The target is a C1q domain-containing protein from Streptomycetaceae.

Target sequence: MPRTVPASASEAPGNYLTGALWSAQVKATMDFLMGSGTNGVPRFKGWASSSQSIATGTTDVAITLDTEDYDSDNGHSTSTNTSRYTIQVAGTYRVVALGGFAANATGNRKLGININGTAVRAGSIQQQGIASNSWNGCVVTEVACSVGDYIEIAMWQTSGGSLSTAASLGFGPALMVCWISS

Starting minibinder: LDEQAEEIIEKVRGDRAANMTIREEDGRLKISLVHKDNGFEAILYLARDEEGNLILTLDIILGVYSFIIRPN

Co-folded model of the target and the binder:
């Protein structure tokens, strides 16, 4: 069952701390923010362990993520719709996308963050390709999300032919998502 | 710091991936937790009122609220 952000209580004085009130107000709040065990606020980190061939053009390609370092709320799958992190808890999220392309001098490279298949405001970069090294980029944004919204890395390139994403551990695509507020 | 207060502190600590510090501040015991991975902070206060009740106050991003715990 998806978590919800614990409701804030009134500051009204005089409430005696029953077991039920402890569970609903203190424990639930601490579990959400500080975790029970290793979890805290909703967080995800996923990445691509192998390259992906991207056709030339300016149409966003959603990047598949085959590996997870953490997924506190099970918003991602490594078998179905593997490009998507699906929001389980409403709130504002900090989103970081890393991506790279193999070395190629021709054209431009775009890296961005999409929600529900659409580019977010202030969530993309574009740069020229690099001949002698992989092209690598990083995008950070903050975005309000509702339950069911899905976040993806989106990339395109205009080299004139197919171009592989970078795949080494430090250069491959990665998506990081963290709840930061209601 | 008595047995009742220590019990509350241990329940707040729990099995969490957070660093906890405790300091005396303005006649209250200030309990600060900072999550090891995401940096979120939770601040709680414990103090006794005139009747000997333990007052637990949470001062967190979700709001500020207080509860009364009767003496043992």
């Amino acid at each position: 069952m998806p978590r919800t952000v614990p409701a804030s209580a009134s500051e009204a004085p005089g409430n005696y701390l029953t077991g039920a009130l402890w569970s609903a107000q203190v424990k639930a709040t601490m579990d959400f923010l500080m975790g029970s065990g290793t979890n805290g606020v909703p967080r995800f980190k996923g990445w691509a362990s192998s390259s992906q061939s991207i056709a030339t053009g300016t149409t966003d390609v959603a990047i598949t993520l085959d590996t997870e370092d953490y997924d506190s709320d099970n918003g991602h799958s490594t078998s179905t719709n593997t490009s998507r992190y699906t929001i389980q808890v409403a709130g504002t999220y900090r989103v970081v996308a890393l991506g790279g392309f193999a070395a190629n001098a021709t054209g431009n490279r775009k890296l961005g963050i999409n929600i529900n298949g659409t580019a977010v405001r202030a969530g993309s970069i574009q740069q020229q390709g690099i001949a002698s090294n992989s092209w690598n980029g990083c995008v950070v944004t903050e975005v309000a999300c509702s339950v069911g919204d899905y976040i993806e890395i989106a990339m395109w390139q205009t080299s004139g032919g197919s171009l592989s994403t970078a795949a080494s551990l430090g250069f491959g695509p990665a998506l990081m998502v963290c709840w930061i507020s209601s | 710091l008595d047995e009742q207060a220590e019990e509350i502190i241990e329940k707040v600590r729990g099995d969490r991936a957070a660093n906890m510090t405790i300091r005396e501040e303005d006649g209250r015991l200030k309990i600060s937790l900072v999550h090891k991975d995401n940096g979120f902070e939770a601040i709680l206060y414990l103090a006794r009122d005139e009747e000997g009740n333990l007052i637990l106050t949470l001062d967190i991003i979700l709001g500020v609220y207080s509860f009364i715990i009767r003496p043992n």

All structures and outcomes here are computed predictions, with no binding measurements behind them.

The first mutant changes binder arginine 16 to proline and histidine 35 to asparagine, and it scores far below the starting design. Arg16 normally forms a salt bridge with target Asp31, lies against Met30 and hydrogen bonds to the backbone of Met30 and Gly35. Binder His35 rests on target Met34. The mutant cannot be placed reliably, so the cause is an inference: proline cannot make arginine's polar bonds, and asparagine offers less surface than histidine.

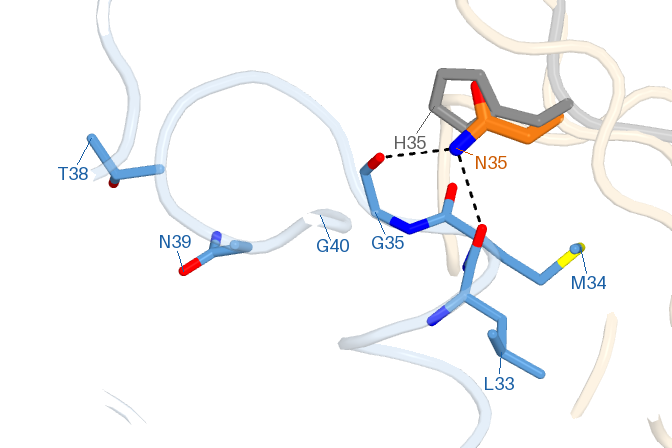
Histidine 35 to asparagine near target Leu33, Met34 and Gly35, with the old side chain gray, the new one orange and target residues blue. Throughout, dashed lines are the polar contacts of just the one model drawn; a bond that most other predictions lack is treated as absent in the text.

Swapping binder leucine 44 to methionine is predicted to be deleterious. Leu44 sits on the third strand against target Met30, and the mutant's binding mode is uncertain. Both side chains are hydrophobic, so the branched, less flexible leucine may simply fit better.

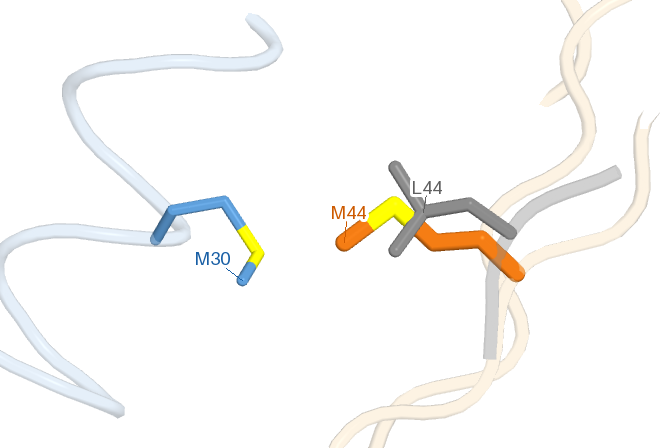
Leucine 44 to methionine beside target Met30.

On the same strand, glutamate 41 to glutamine with alanine 42 to glutamine underperforms badly in silico. Glu41 only grazes target Met34, whereas Ala42 tucks its methyl group against Met30 and Met34. No dependable complex emerges. Crowding by a long polar side chain at 42 is plausible, though the two swaps are not separated.

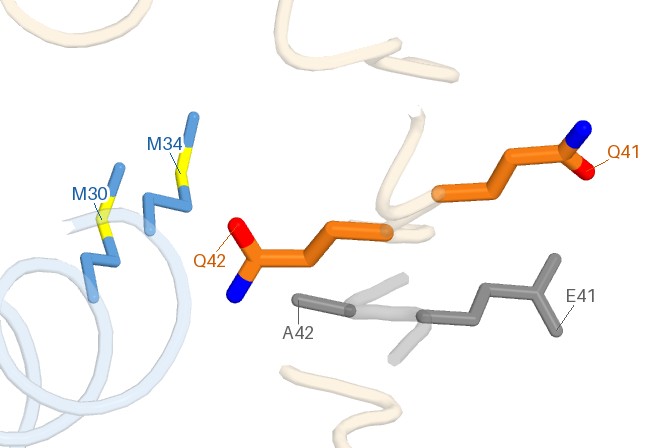
Glutamate 41 to glutamine and alanine 42 to glutamine, with target Met30 and Met34.

Changing binder leucine 58 to glutamate and leucine 62 to phenylalanine is expected to reduce affinity sharply. Leu58, on the fourth strand, meets target Val26, and Leu62, in the following loop, meets target Pro6 and Val5. The new contacts cannot be trusted, but burying a charge beside a valine would be costly, and the larger ring could add a steric problem.

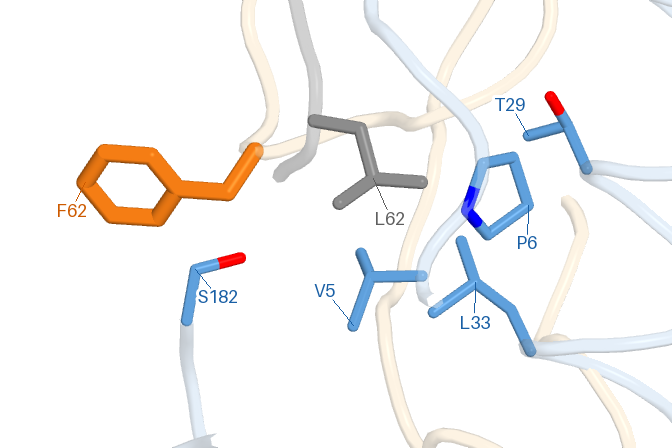
Leucine 62 to phenylalanine, overlaid on the earlier design's pose, near target Val5, Pro6, Thr29 and Leu33.

The mutant with tyrosine 65 to arginine and serine 66 to threonine, both on the binder's fifth strand, scores above the starting design. Tyr65 lies against target Ser8 and Ala9 and hydrogen bonds to Thr29. Arg65 keeps a bond to Thr29 and runs along target Gln25, bonding to its side chain and backbone. Thr66 merely brushes target Gly14 and Asn15, where serine has no lasting contact, so arginine's reach and hydrogen bond donors are a likely but untested explanation. Elsewhere, binder Asp15 loses its backbone bond to target Gly37, and binder Ala18 and Leu33 come away from target Met34. With both swaps kept, this becomes the current lead.

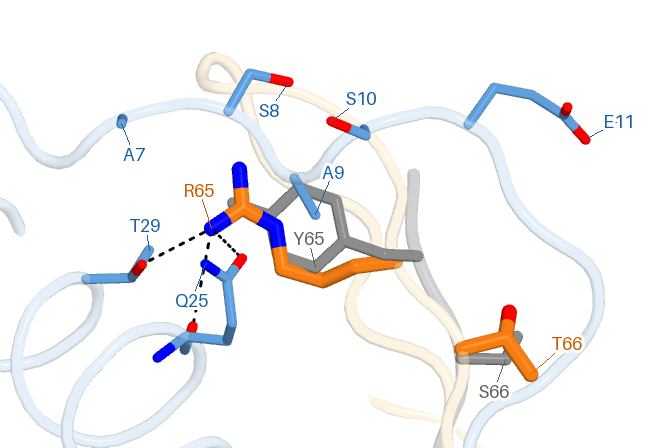
Tyrosine 65 to arginine and serine 66 to threonine, with target Ser8, Ala9, Gln25 and Thr29.

Binder isoleucine 8 to proline plus phenylalanine 40 to methionine is predicted to be strongly deleterious. Ile8 hardly reaches target Trp22, but it lies in the binder's helix, which proline would probably disrupt. Phe40, on the third strand, fits against target Val41, Trp179 and Ile180. Without a reliable model of the mutant complex, damage to the fold and loss of the ring both remain possible causes.

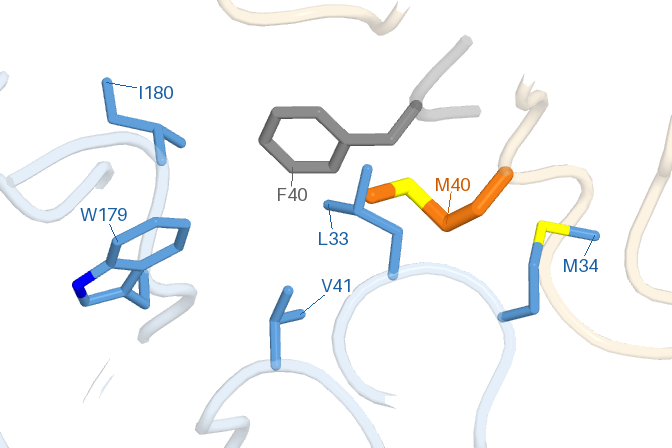
Phenylalanine 40 to methionine near target Val41, Trp179 and Ile180.

Two binder loop swaps, aspartate 15 to tyrosine and isoleucine 60 to threonine, together outperform the current lead in silico. Asp15 only skims target Ser36 and Gly37, while Tyr15 lies across target Met30, Asp31 and Met34 and hydrogen bonds to Asp31. A ring with a hydroxyl seems well suited to methionines flanking an acid. Thr60 keeps isoleucine's partners, target Thr29 and Leu33.

The surroundings shift too. Binder Val12 picks up target Met30, binder Leu33 regains Met34, and binder His35 bonds to the backbone of target Gly35, while binder Arg16 gives up its Met30 contacts and its salt bridge. The gain belongs to the pair, and both swaps are carried forward.

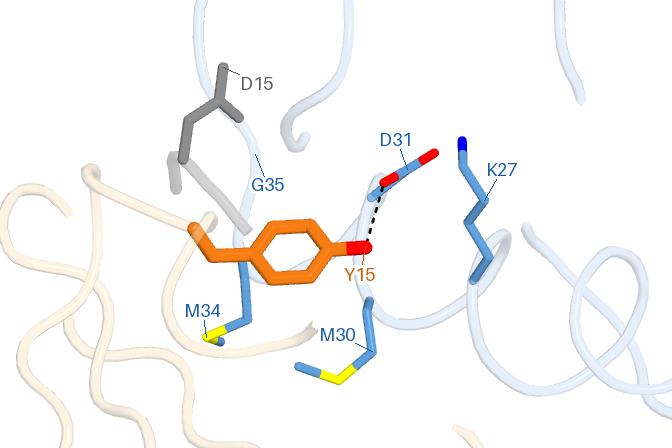
Aspartate 15 to tyrosine, with the old binder overlaid on the new pose, beside target Met30, Asp31 and Met34.

A large drop in affinity is expected from binder histidine 35 to phenylalanine with phenylalanine 40 to histidine. Phe35 touches target Met30 and Leu33 as well as Met34, but cannot make histidine's hydrogen bond to Gly35. His40 retains target Leu33 and loses Val41, Trp179 and Ile180. Either loss could matter, and the wider hydrophobic contact at 35 evidently does not compensate.

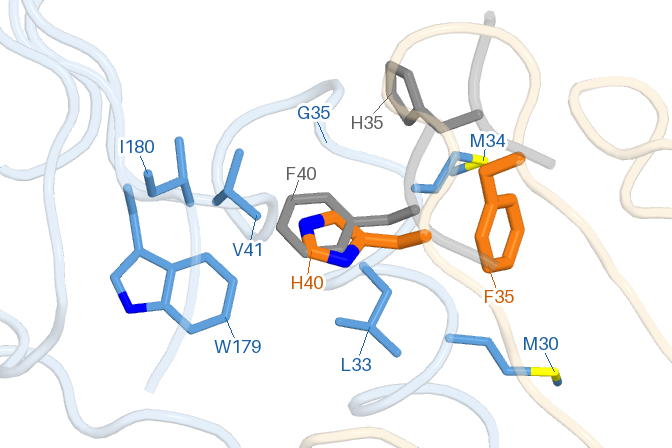
Histidine 35 to phenylalanine and phenylalanine 40 to histidine, among target Met34, Gly35, Val41 and Trp179.

Binder alanine 17 to leucine with phenylalanine 40 to arginine scores below the current lead. Leu17 settles on target Ser36, which alanine only skirts. Arg40 keeps target Leu33 and Val41 and bonds to the Trp179 backbone, but lacks the ring's packing against Trp179 and Ile180. Binder Val12 also leaves target Met30. A charged group may be a poor trade in this nonpolar patch, although the loop swap could contribute.

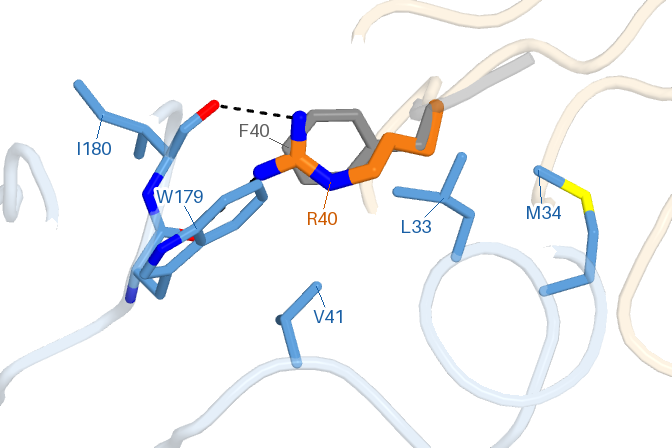
Phenylalanine 40 to arginine, with target Leu33, Val41, Trp179 and Ile180.

On its own, binder alanine 17 to valine underperforms in silico. Both residues make only glancing contact with target Met34, Gly35 and Ser36, so local contacts do not explain the result. Binder Val12 loses target Met30 and binder Phe67 loses target Leu21, suggesting that a branched residue in this loop nudges the whole binder.

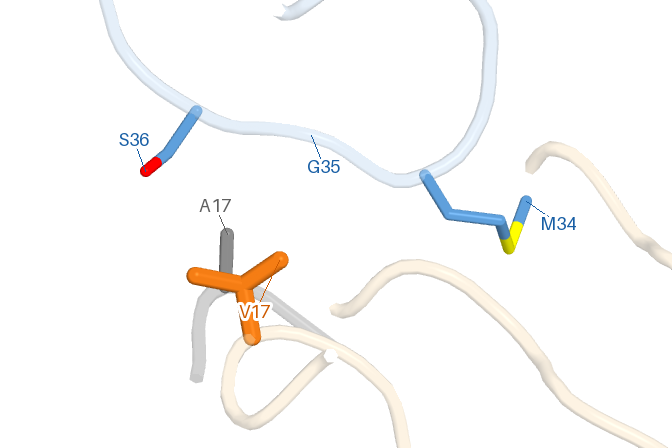
Alanine 17 to valine beside target Met34, Gly35 and Ser36.

Swapping asparagine 38 to threonine, in the binder loop before the third strand, is predicted to be beneficial. Asn38 lightly touches target Val41, and Thr38 is just as loosely associated with target Leu33, Val41 and Arg43. These faint contacts offer no clear reason for the gain. The swap joins the current lead.

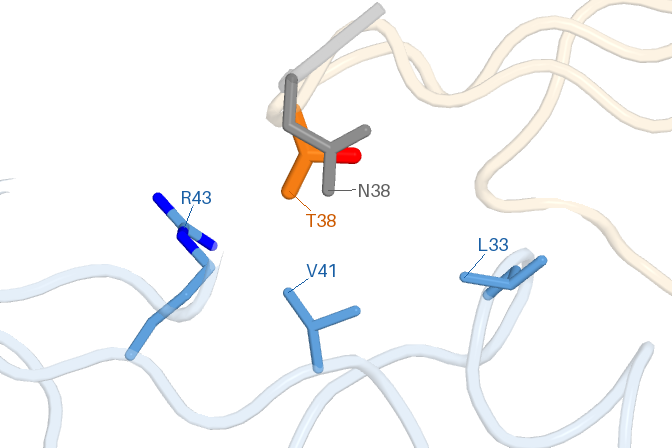
Asparagine 38 to threonine near target Leu33, Val41 and Arg43.

The mutant with binder glycine 14 to alanine and arginine 70 to proline scores about level with the current lead, which stays as it is. Helix position 14 has no stable target contact either way. Pro70 still leans on target Tyr16 but lacks arginine's hydrogen bond to it, while binder Thr38 closes in on target Val41. That bond appears dispensable, unless the other changes offset its loss.

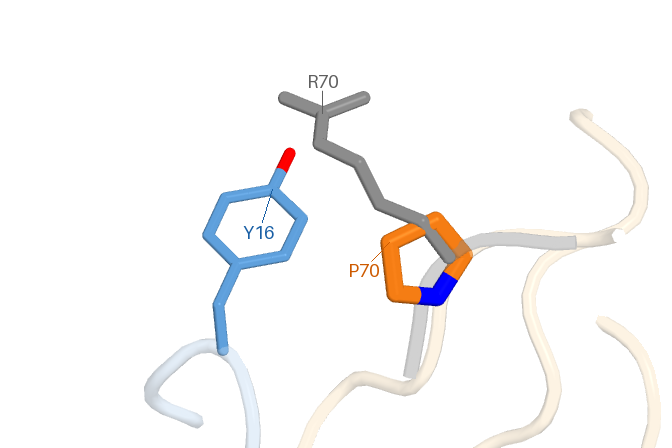
Arginine 70 to proline beside target Tyr16.

Changing binder threonine 60 to tyrosine is expected to reduce affinity. Both residues contact target Thr29 and Leu33, so the partners alone do not account for it. Since isoleucine and threonine have each served here, an aromatic ring may be too bulky.

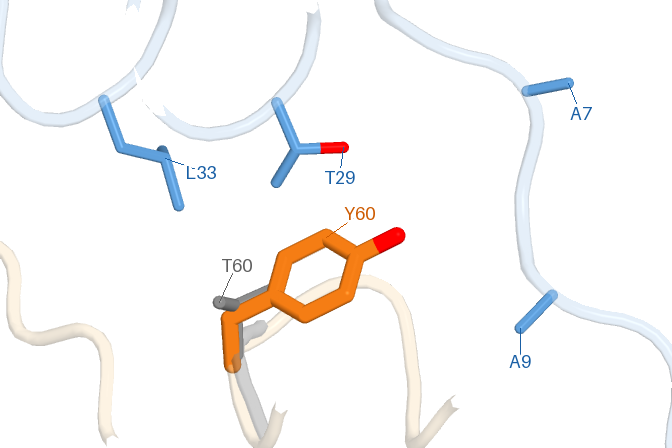
Threonine 60 to tyrosine, with target Ala7, Ala9, Thr29 and Leu33.

Binder phenylalanine 40 to histidine with arginine 65 to lysine is predicted to be neutral and is not kept. This time His40 holds target Val41, Trp179 and Ile180 and bonds to the Trp179 backbone, though it loses Leu33. Lys65 preserves the hydrogen bond to target Gln25 and adds bonds to Thr29 and the Ala7 backbone. Binder Asp37, Thr38 and Leu62 gain target Arg43, Cys178 and Ser8, respectively, while binder Val12 loses Met30. Histidine can therefore be tolerated at 40. That casts suspicion on Phe35 in the earlier pairing, although that mutant also lacks Thr38.

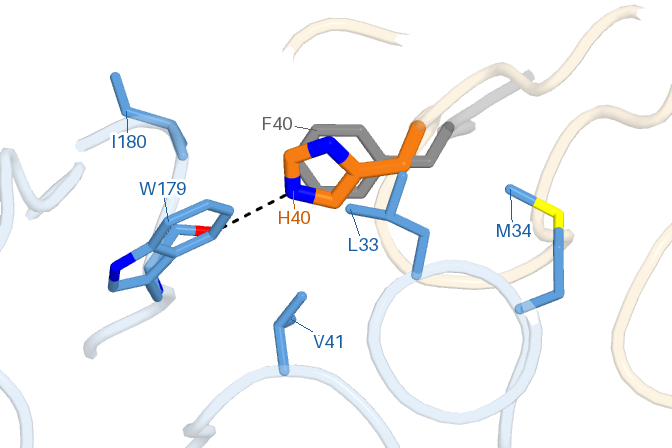
Phenylalanine 40 to histidine near target Leu33, Val41, Trp179 and Ile180.

Taken alone, binder arginine 65 to lysine leaves expected affinity about unchanged, so arginine stays. Lys65 again bonds to target Gln25 and the Ala7 backbone, and it lies against Ala9 and Gln25. Either long, positively charged donor seems to do. This also suggests that His40 in the previous mutant is roughly neutral in itself.

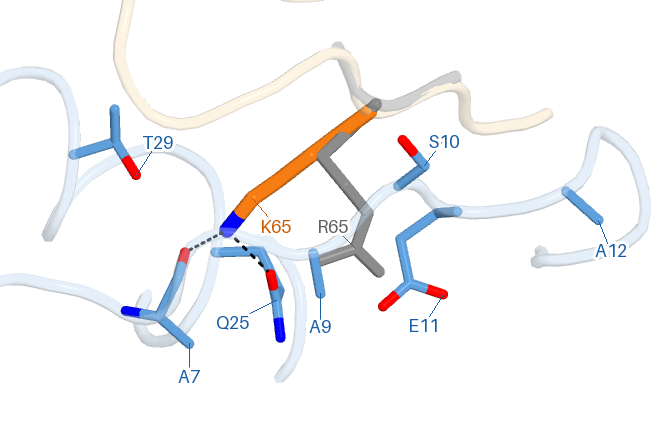
Arginine 65 to lysine, with target Ala7, Ala9, Gln25 and Thr29.

Isoleucine 68 to phenylalanine, on the binder's fifth strand, performs on a par with the current lead in silico and is not adopted. Both residues rest on target Gly14 and Tyr16 and pair through backbone hydrogen bonds with Asn15 and Leu17. Such pairing needs no particular side chain, which may explain the tolerance. New contacts between binder Asn53 and target Tyr16 bring no evident benefit.

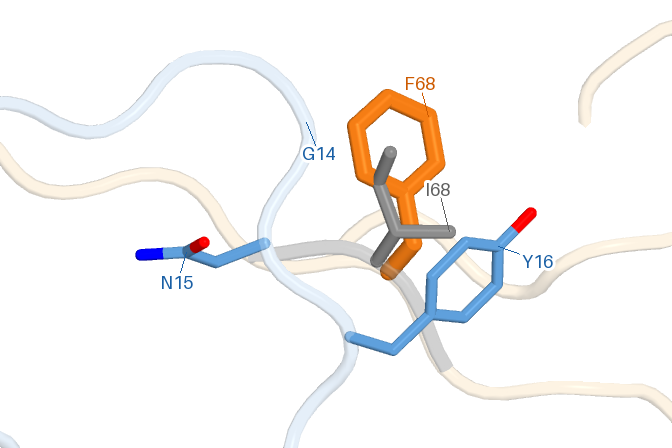
Isoleucine 68 to phenylalanine beside target Gly14, Asn15 and Tyr16.

The best design overall carries aspartate 15 to tyrosine, asparagine 38 to threonine, isoleucine 60 to threonine, tyrosine 65 to arginine and serine 66 to threonine. It scores far above the start, and its interface is predicted with confidence.

Final sequence: LDEQAEEIIEKVRGYRAANMTIREEDGRLKISLVHKDTGFEAILYLARDEEGNLILTLDTILGVRTFIIRPN

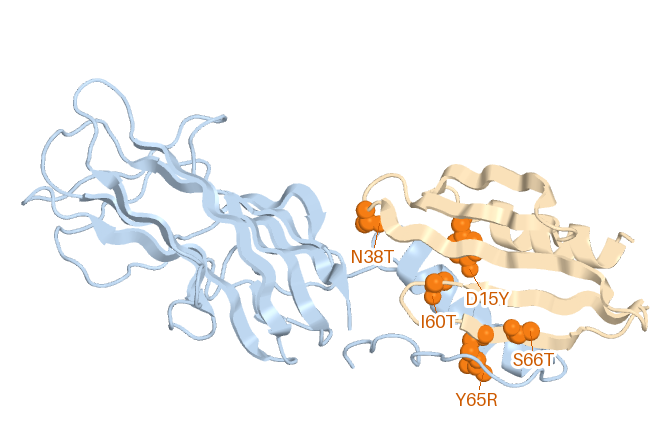
The whole final complex, with the target pale blue, the binder pale orange and side chains that differ from the start as orange spheres.

For this target, the predictions favor a close-fitting, mostly hydrophobic surface over its helical stretch from Leu21 to Met34. Binder Val12, Leu33, Ala42 and Leu44 gather around target Met30, with Leu33 and Ala42 also covering Met34. Binder Leu58, Thr60 and Leu62 cover target Val26, Thr29 and Leu33. On one side, a ring at binder position 40, phenylalanine or in some settings histidine, meets target Val41, Trp179 and Ile180. On the other, binder Phe67 and Ile69 contact target Leu17, while position 68, as isoleucine or phenylalanine, pairs with the target backbone.

Around that core, the favored binders combine packing with hydrogen bonds: tyrosine at 15 for target Asp31, histidine at 35 for target Gly35, and arginine or lysine at 65 for target Gln25. Threonine is preferred to asparagine at 38, for unclear reasons.

Single swaps argue against valine at binder position 17, methionine at 44 and tyrosine at 60. With less certainty, because they come from paired swaps, the predictions also discourage proline at 8 or 16, replacing His35, methionine or arginine at 40, a long polar residue at 42 and a negative charge at 58.